Client: A glutamate just past the end of a strand stands out in this site, facing an arginine on my nanobody. The target is ribosomal protein bL21 from the Parcubacteria group: MFAIIETGGKQYKVTSGEKLKVEKLGLKAGESVMFENVLLTNDGKETMIGQPYLKGTAVKAKVLAEGKDKKKIVFRFHSKTRYRKLKGHRQQHTLIEIETVA

The starting nanobody is: QVQLQESGGGLVQAGGSLRLSCAGSGRPFSEYDGAWFRQAPGKEREFVSSILAKERILVYRDSVKGRFTIARDNAANAVYLQMNSLKPEDTAVYYCAARESGSEPYYWGQGTQVTVSS

A model of the two together, with the target as the first chain:
Amino acid sequence: MFAIIETGGKQYKVTSGEKLKVEKLGLKAGESVMFENVLLTNDGKETMIGQPYLKGTAVKAKVLAEGKDKKKIVFRFHSKTRYRKLKGHRQQHTLIEIETVA
Amino acid sequence: QVQLQESGGGLVQAGGSLRLSCAGSGRPFSEYDGAWFRQAPGKEREFVSSILAKERILVYRDSVKGRFTIARDNAANAVYLQMNSLKPEDTAVYYCAARESGSEPYYWGQGTQVTVSS
């Protein structure tokens, strides 16, 4: 049994108990989250397909953590002020554990 | 900046239901994460529920999961909290809040009292 959800402009195939990183949601560890943008569910026998989202369906998860991926350094030099701004750029994510897919 | 006004609070018996409303003005509420917090006397303000701006992602404090439902109505420029199976422990001032993103501070409403009696 699995579902496909859409969040942060990306689609994820998810199953119960799975841990995955999604685009940062601004949440704290321990909070319960429900994704209602469910494109599809499959129970092993039937596939239900949304148009574009299944009505009345949600994927439930728990937030494990939020964090940043490895740091990318973006270097910028401004001609009118002689300063260097060292800009760390890290993709931000929310780590979740899937509880239920339907 | 968005301005927030709560309504729908009151006195209710344990096991009952209330629906809180939060009307937004000044800016479209749809551009903000909408949230509810609550504060009981002598306690710190605590998170209750939120609905994120960009997507239909609903977040709940574990103690209210399954009893409370957050919803957004963009046409009414409002966020709602449907509270079912209320308990005396839910007694608090409930605050509507909004933020532009997960890293930004909240804008706050003035609060509405919810009292649950046995």

Consultant: That is the target's Glu36, with numbering sequential along each chain rather than by an antibody scheme. All structures and binding changes here are computed, not measured. Each trial is compared with the baseline, the best design so far.

Client: I'm considering ordering the nanobody's Leu58 to Arg. Does it bind better or worse?

Consultant: Worse, by prediction. Leu58, in CDR2, packs against the target's Glu36 and shares a backbone hydrogen bond with its Met34. Arginine might seem suited to a glutamate, yet the complex can no longer be placed reliably. Leucine stays.

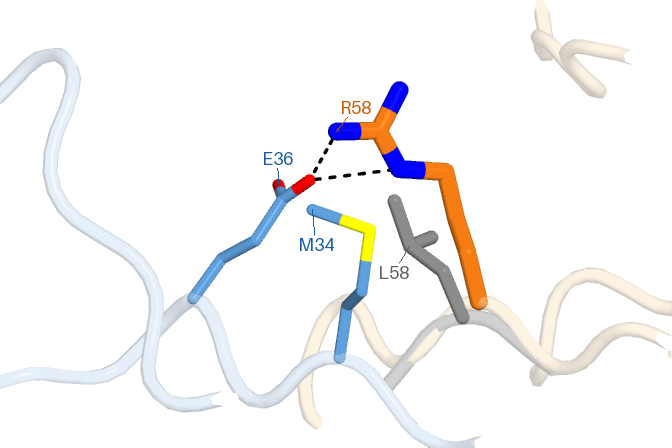
Leu58 to Arg near Met34 and Glu36, with the old side chain gray, the new orange and target residues blue. In every panel, a dashed line is a polar contact in that particular model; the discussion ignores those that don't recur across predictions.

Client: Does Val59 to Tyr make a weaker binder?

Consultant: Yes, much weaker in the prediction. This CDR2 valine sits against the target's Leu27 and Glu31. Tyrosine yields no dependable arrangement, perhaps because its ring is too large, so valine stays.

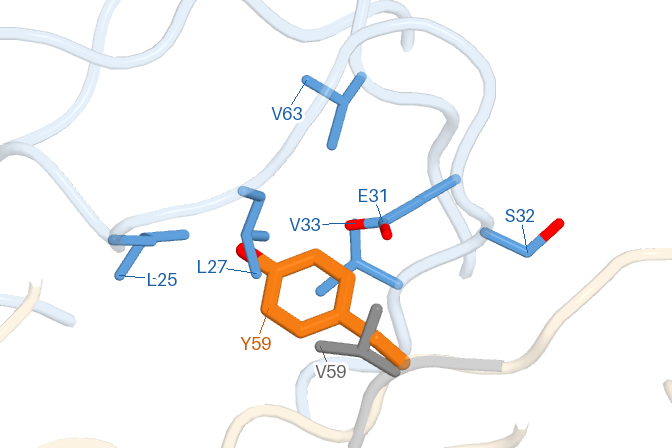
Val59 to Tyr, laid onto the earlier pose, near the target's Leu25, Leu27, Glu31 and Val33.

Client: Does Tyr106 to Lys gain or lose affinity?

Consultant: Neither, as computed. Neither side chain keeps a lasting target contact from this CDR3 position, and the baseline is unchanged.

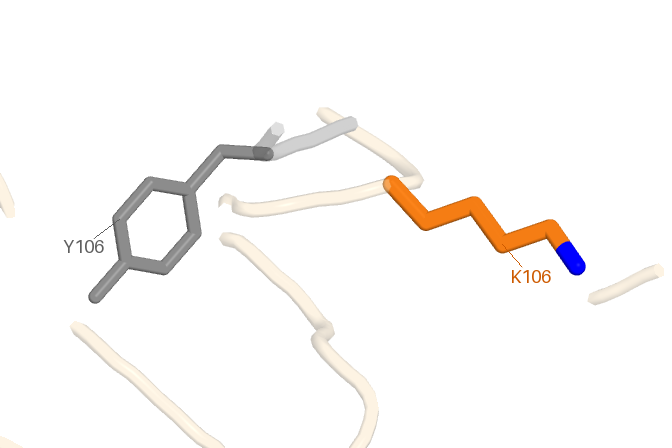
Tyr106 to Lys, with no target residue close enough to draw.

Client: Should I worry that Gly102 to His wrecks binding?

Consultant: No, it is predicted to enhance it. The CDR3 glycine only grazes the target's Gly26, whereas histidine lies against the loop of Lys24, Leu25 and Gly26. The added surface probably explains the gain. His102 joins the baseline.

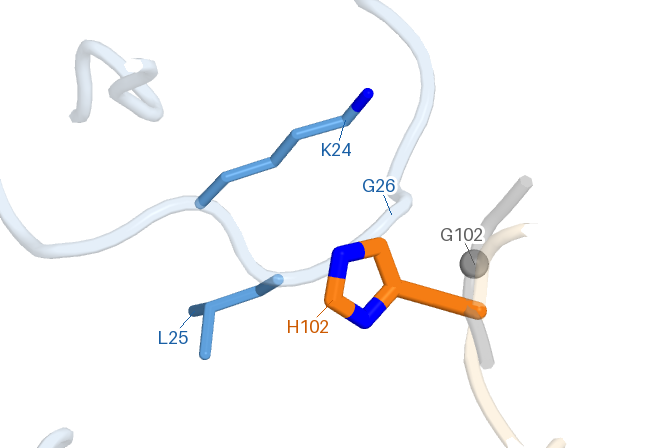
Gly102 to His beside the target's Lys24, Leu25 and Gly26.

Client: Does His102 to Pro bring stronger binding?

Consultant: No, predicted binding weakens. Proline touches the same loop residues, so the contacts don't explain it. It may cover them less well or constrain CDR3. Histidine stays.

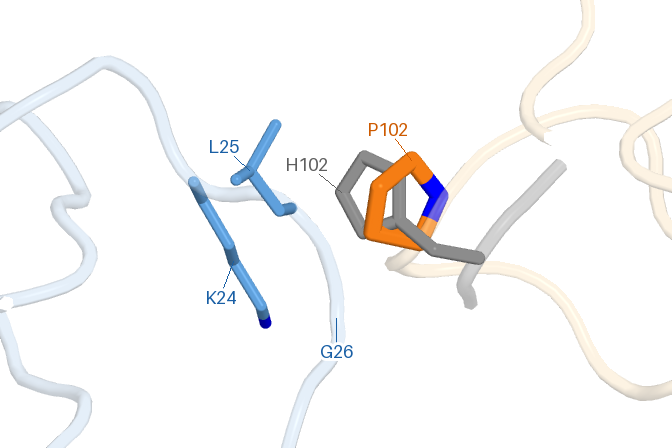
His102 to Pro beside the target's Lys24, Leu25 and Gly26.

Client: Would Leu58 to Ile bind better or worse?

Consultant: Far worse, the predictions say. In place of leucine's contacts with the target's Met34 and Glu36, there is no trustworthy binding geometry. Isoleucine is equally hydrophobic but branches nearer the backbone. Taken with arginine, that suggests leucine's particular shape matters, and it stays.

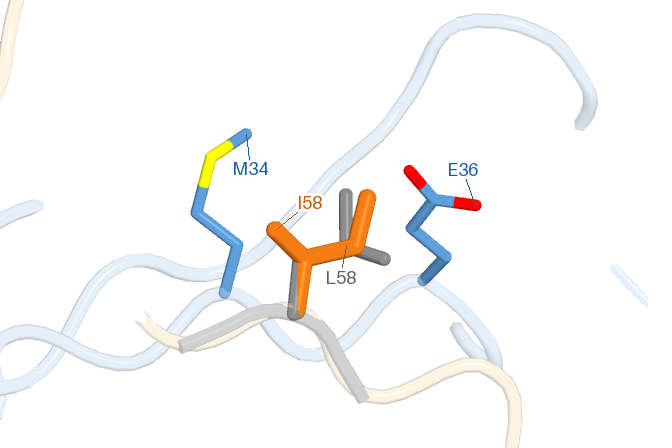
Leu58 to Ile near the target's Met34 and Glu36.

Client: Is Glu55 to His a weaker binder?

Consultant: Yes, it is expected to be far weaker. This CDR2 glutamate packs on the target's Thr7 and hydrogen-bonds to it and to the Gly8 backbone. With histidine the docking becomes uncertain, possibly because the ring cannot mimic a carboxylate's hydrogen bonds. Glutamate stays.

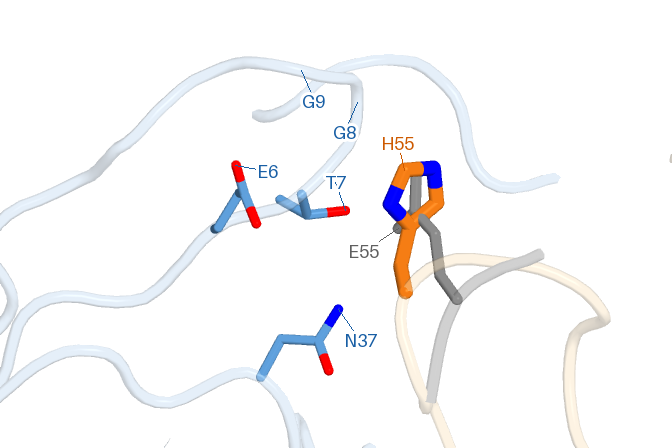
Glu55 to His near the target's Glu6, Thr7, Gly8, Gly9 and Asn37.

Client: Is affinity gained or lost with Arg99 to Ser?

Consultant: Lost, as modelled. From CDR3, arginine hydrogen-bonds to the backbone of the target's Gly26. Serine holds no steady contact, presumably being too short, so arginine stays.

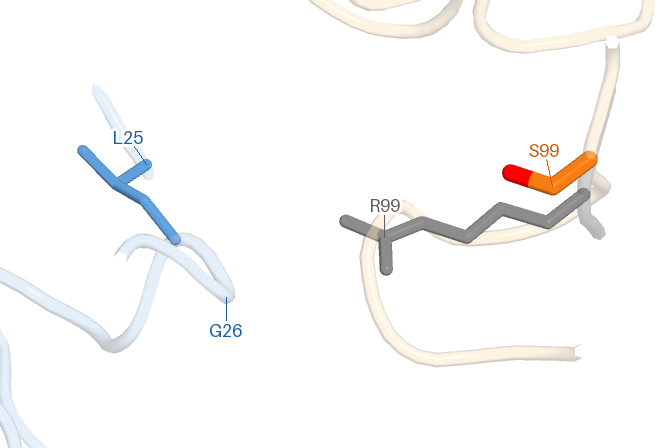
Arg99 to Ser near the target's Leu25 and Gly26.

Client: I'm worried Leu52 to Phe might ruin binding. Should I be?

Consultant: No, a large improvement is predicted. Leucine at this CDR2 position touches the target's Leu25, while phenylalanine reaches Leu27 too, probably burying more hydrophobic surface. Meanwhile the nanobody's Arg56 picks up the target's Asn37, and its Ile57 lets go of Leu25. Phe52 joins His102 in the baseline.

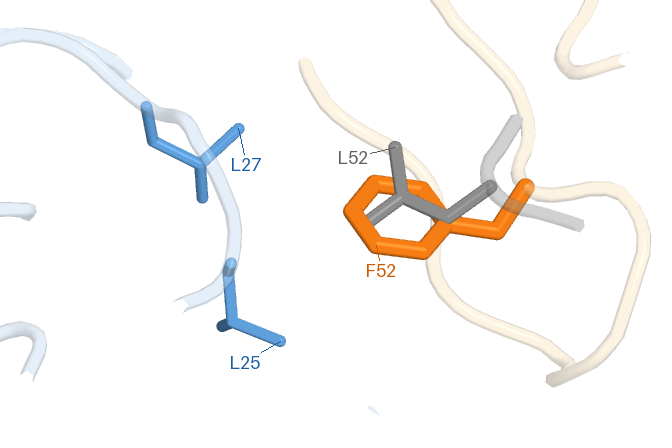
Leu52 to Phe beside the target's Leu25 and Leu27.

Client: Does Arg56 to Met strengthen binding?

Consultant: No, computed binding weakens greatly. Methionine keeps this CDR2 position's backbone hydrogen bond and packing with the target's Glu36, but loses the salt bridge to it and the contact with Asn37. The missing charge is the likely cause. Arginine stays.

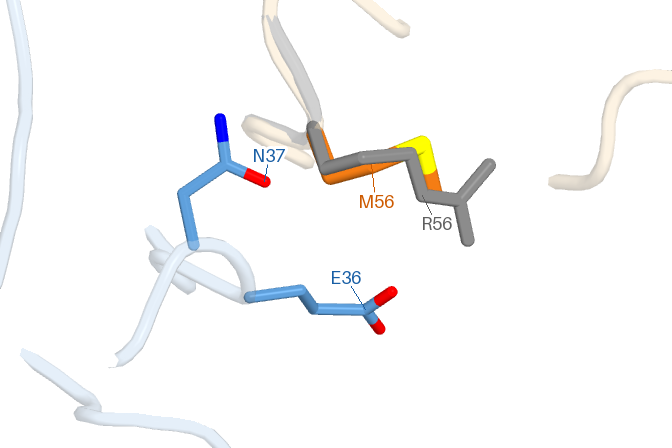
Arg56 to Met near the target's Glu36 and Asn37.

Client: If I order His102 to Phe, do I get better or worse binding?

Consultant: Better; predicted binding improves. Both rings rest on the target's Lys24, Leu25 and Gly26, so the contacts alone don't separate them. A larger, less polar face may suit that loop. Phe102 enters the baseline.

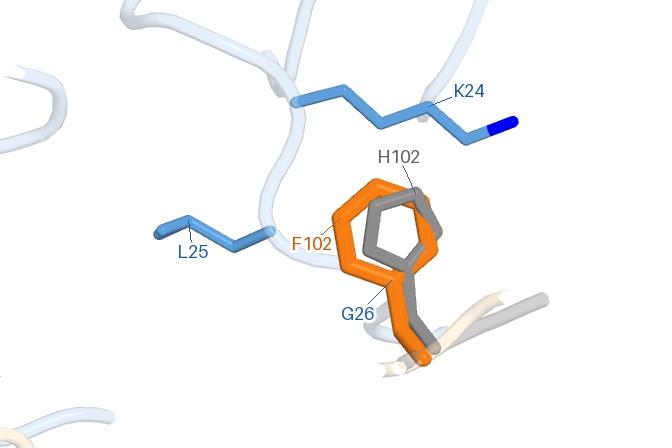
His102 to Phe beside the target's Lys24, Leu25 and Gly26.

Client: Would Arg56 to Gln weaken the binder?

Consultant: Yes, severely, in the prediction. Arginine's salt bridge, packing and backbone bond with the target's Glu36 give way to an unresolved binding mode. Glutamine is polar but, like methionine, uncharged, which again points to the charge. Arginine stays.

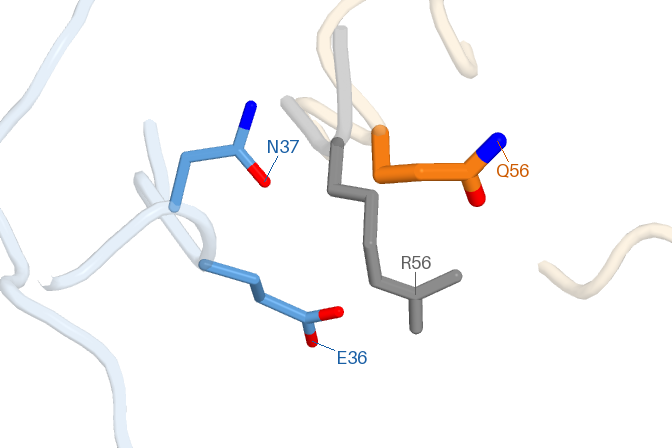
Arg56 to Gln, laid onto the earlier pose, near the target's Glu36 and Asn37.

Client: Does Phe102 to Arg lose or gain affinity?

Consultant: It loses predicted affinity. Arginine still touches the target's Leu25 and Gly26 and adds a hydrogen bond to the Leu25 backbone, but drops Lys24. Elsewhere, the nanobody's Tyr60 gains contact with the target's Met34. These gains apparently don't replace the ring, so phenylalanine stays.

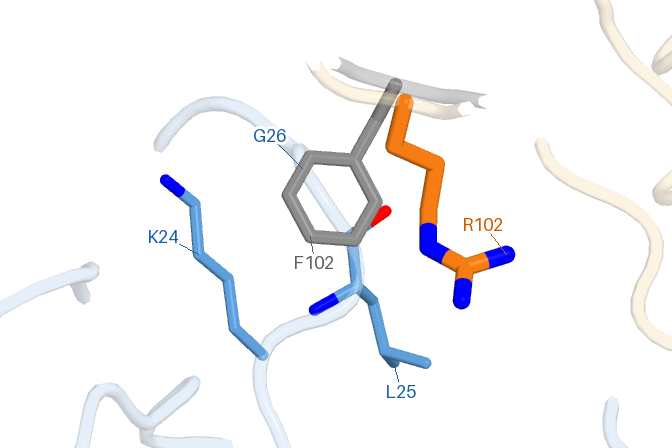
Phe102 to Arg beside the target's Lys24, Leu25 and Gly26.

Client: Should I fear for binding with Phe52 to Gly?

Consultant: Yes, it is predicted to worsen sharply. Without a side chain, the position loses its hold on the target's Leu25 and Leu27, probably leaving them uncovered. Phenylalanine stays.

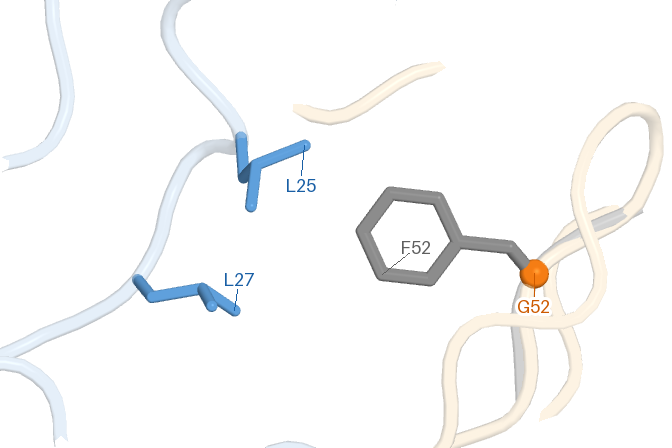
Phe52 to Gly beside the target's Leu25 and Leu27.

Client: Does Phe102 to Tyr give stronger binding than the baseline?

Consultant: Yes, stronger binding is predicted. Tyrosine covers the same stretch of target, Lys24 to Gly26. No new hydrogen bond appears for its hydroxyl, so the contacts leave the gain unexplained. The baseline now carries Tyr102 with Phe52.

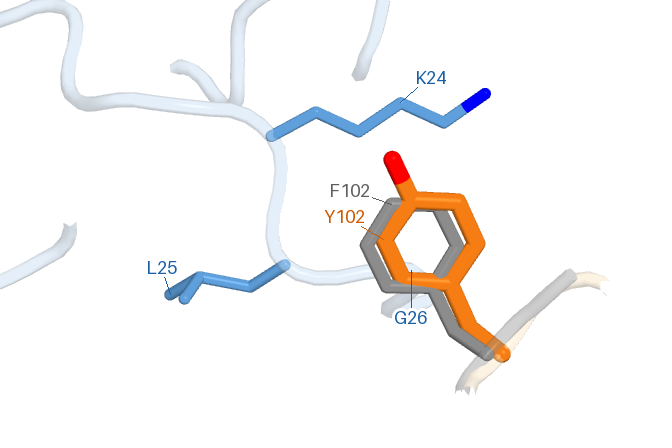
Phe102 to Tyr beside the target's Lys24, Leu25 and Gly26.

Client: Is Phe52 to Val a better or worse binder to order?

Consultant: Much worse, as computed. Valine keeps no steady contact where phenylalanine spans the target's Leu25 and Leu27, although the nanobody's Ile57 returns to Leu25. Reach seems to matter as well as hydrophobicity. Phenylalanine stays.

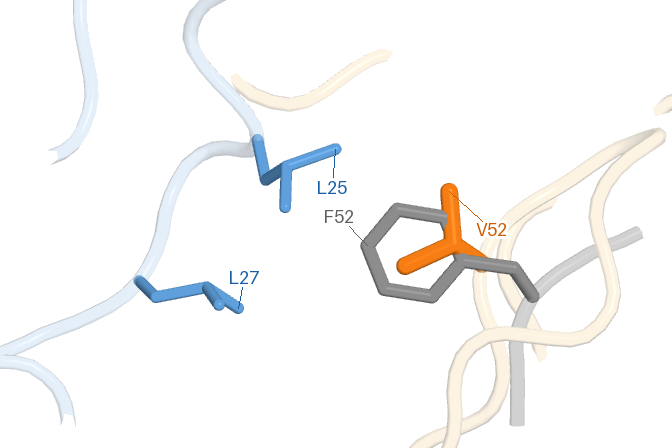
Phe52 to Val beside the target's Leu25 and Leu27.

Client: Does Tyr102 to Leu leave a weaker binder?

Consultant: Yes, a far weaker one is predicted. Leucine still meets the target's Lys24, Leu25 and Gly26, but the nanobody's Phe52 loses the target's Leu27. A flat ring may both fit the loop better and help seat Phe52. Tyrosine stays.

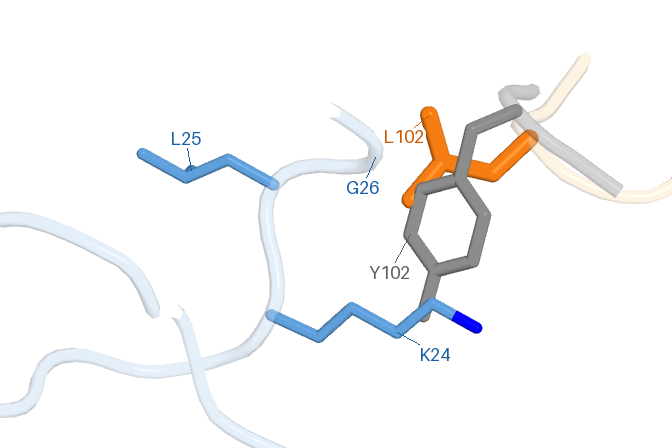
Tyr102 to Leu beside the target's Lys24, Leu25 and Gly26.

Client: Which design is best overall?

Consultant: The one with the substitutions Leu52 to Phe and Gly102 to Tyr. It is predicted to bind far better than the start, with a confidently modelled interface: QVQLQESGGGLVQAGGSLRLSCAGSGRPFSEYDGAWFRQAPGKEREFVSSIFAKERILVYRDSVKGRFTIARDNAANAVYLQMNSLKPEDTAVYYCAARESYSEPYYWGQGTQVTVSS

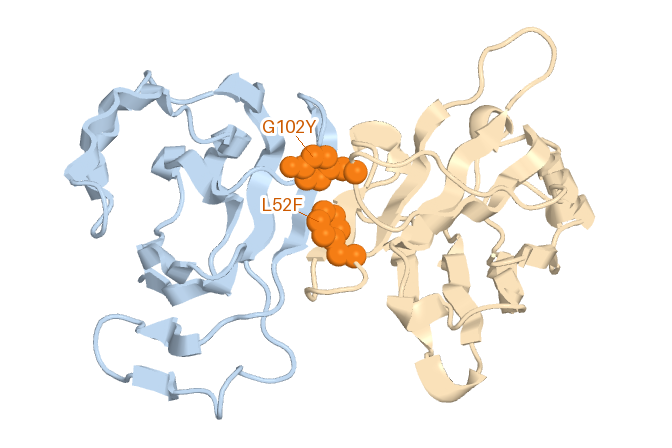
The final complex, with the target pale blue, the nanobody pale orange and the changed side chains as orange spheres.

Client: So what does this target want from a binder?

Consultant: The predictions favor aromatic rings against its loop from Lys24 to Leu27. At nanobody position 52, phenylalanine beats smaller residues. At 102, tyrosine leads, then phenylalanine, then histidine, while glycine, proline, arginine and leucine each fall short of the ring they are compared with.

They also favor keeping Arg56's positive charge for the target's Glu36, Glu55's carboxylate for its Thr7 and Gly8, and the shapes of Leu58 and Val59 along its strand. Arg99 beats serine, though its bond to the target's Gly26 is not evident in the final model. In the framework, Tyr60 pairs backbones with the target's Ser32, while Asp62 and Lys65 form salt bridges to its Lys62 and Glu99, but no trial tests those positions.

The predictions argue against shrinking 52, neutralizing 56, putting histidine at 55 or tyrosine at 59, and replacing Leu58, even with isoleucine.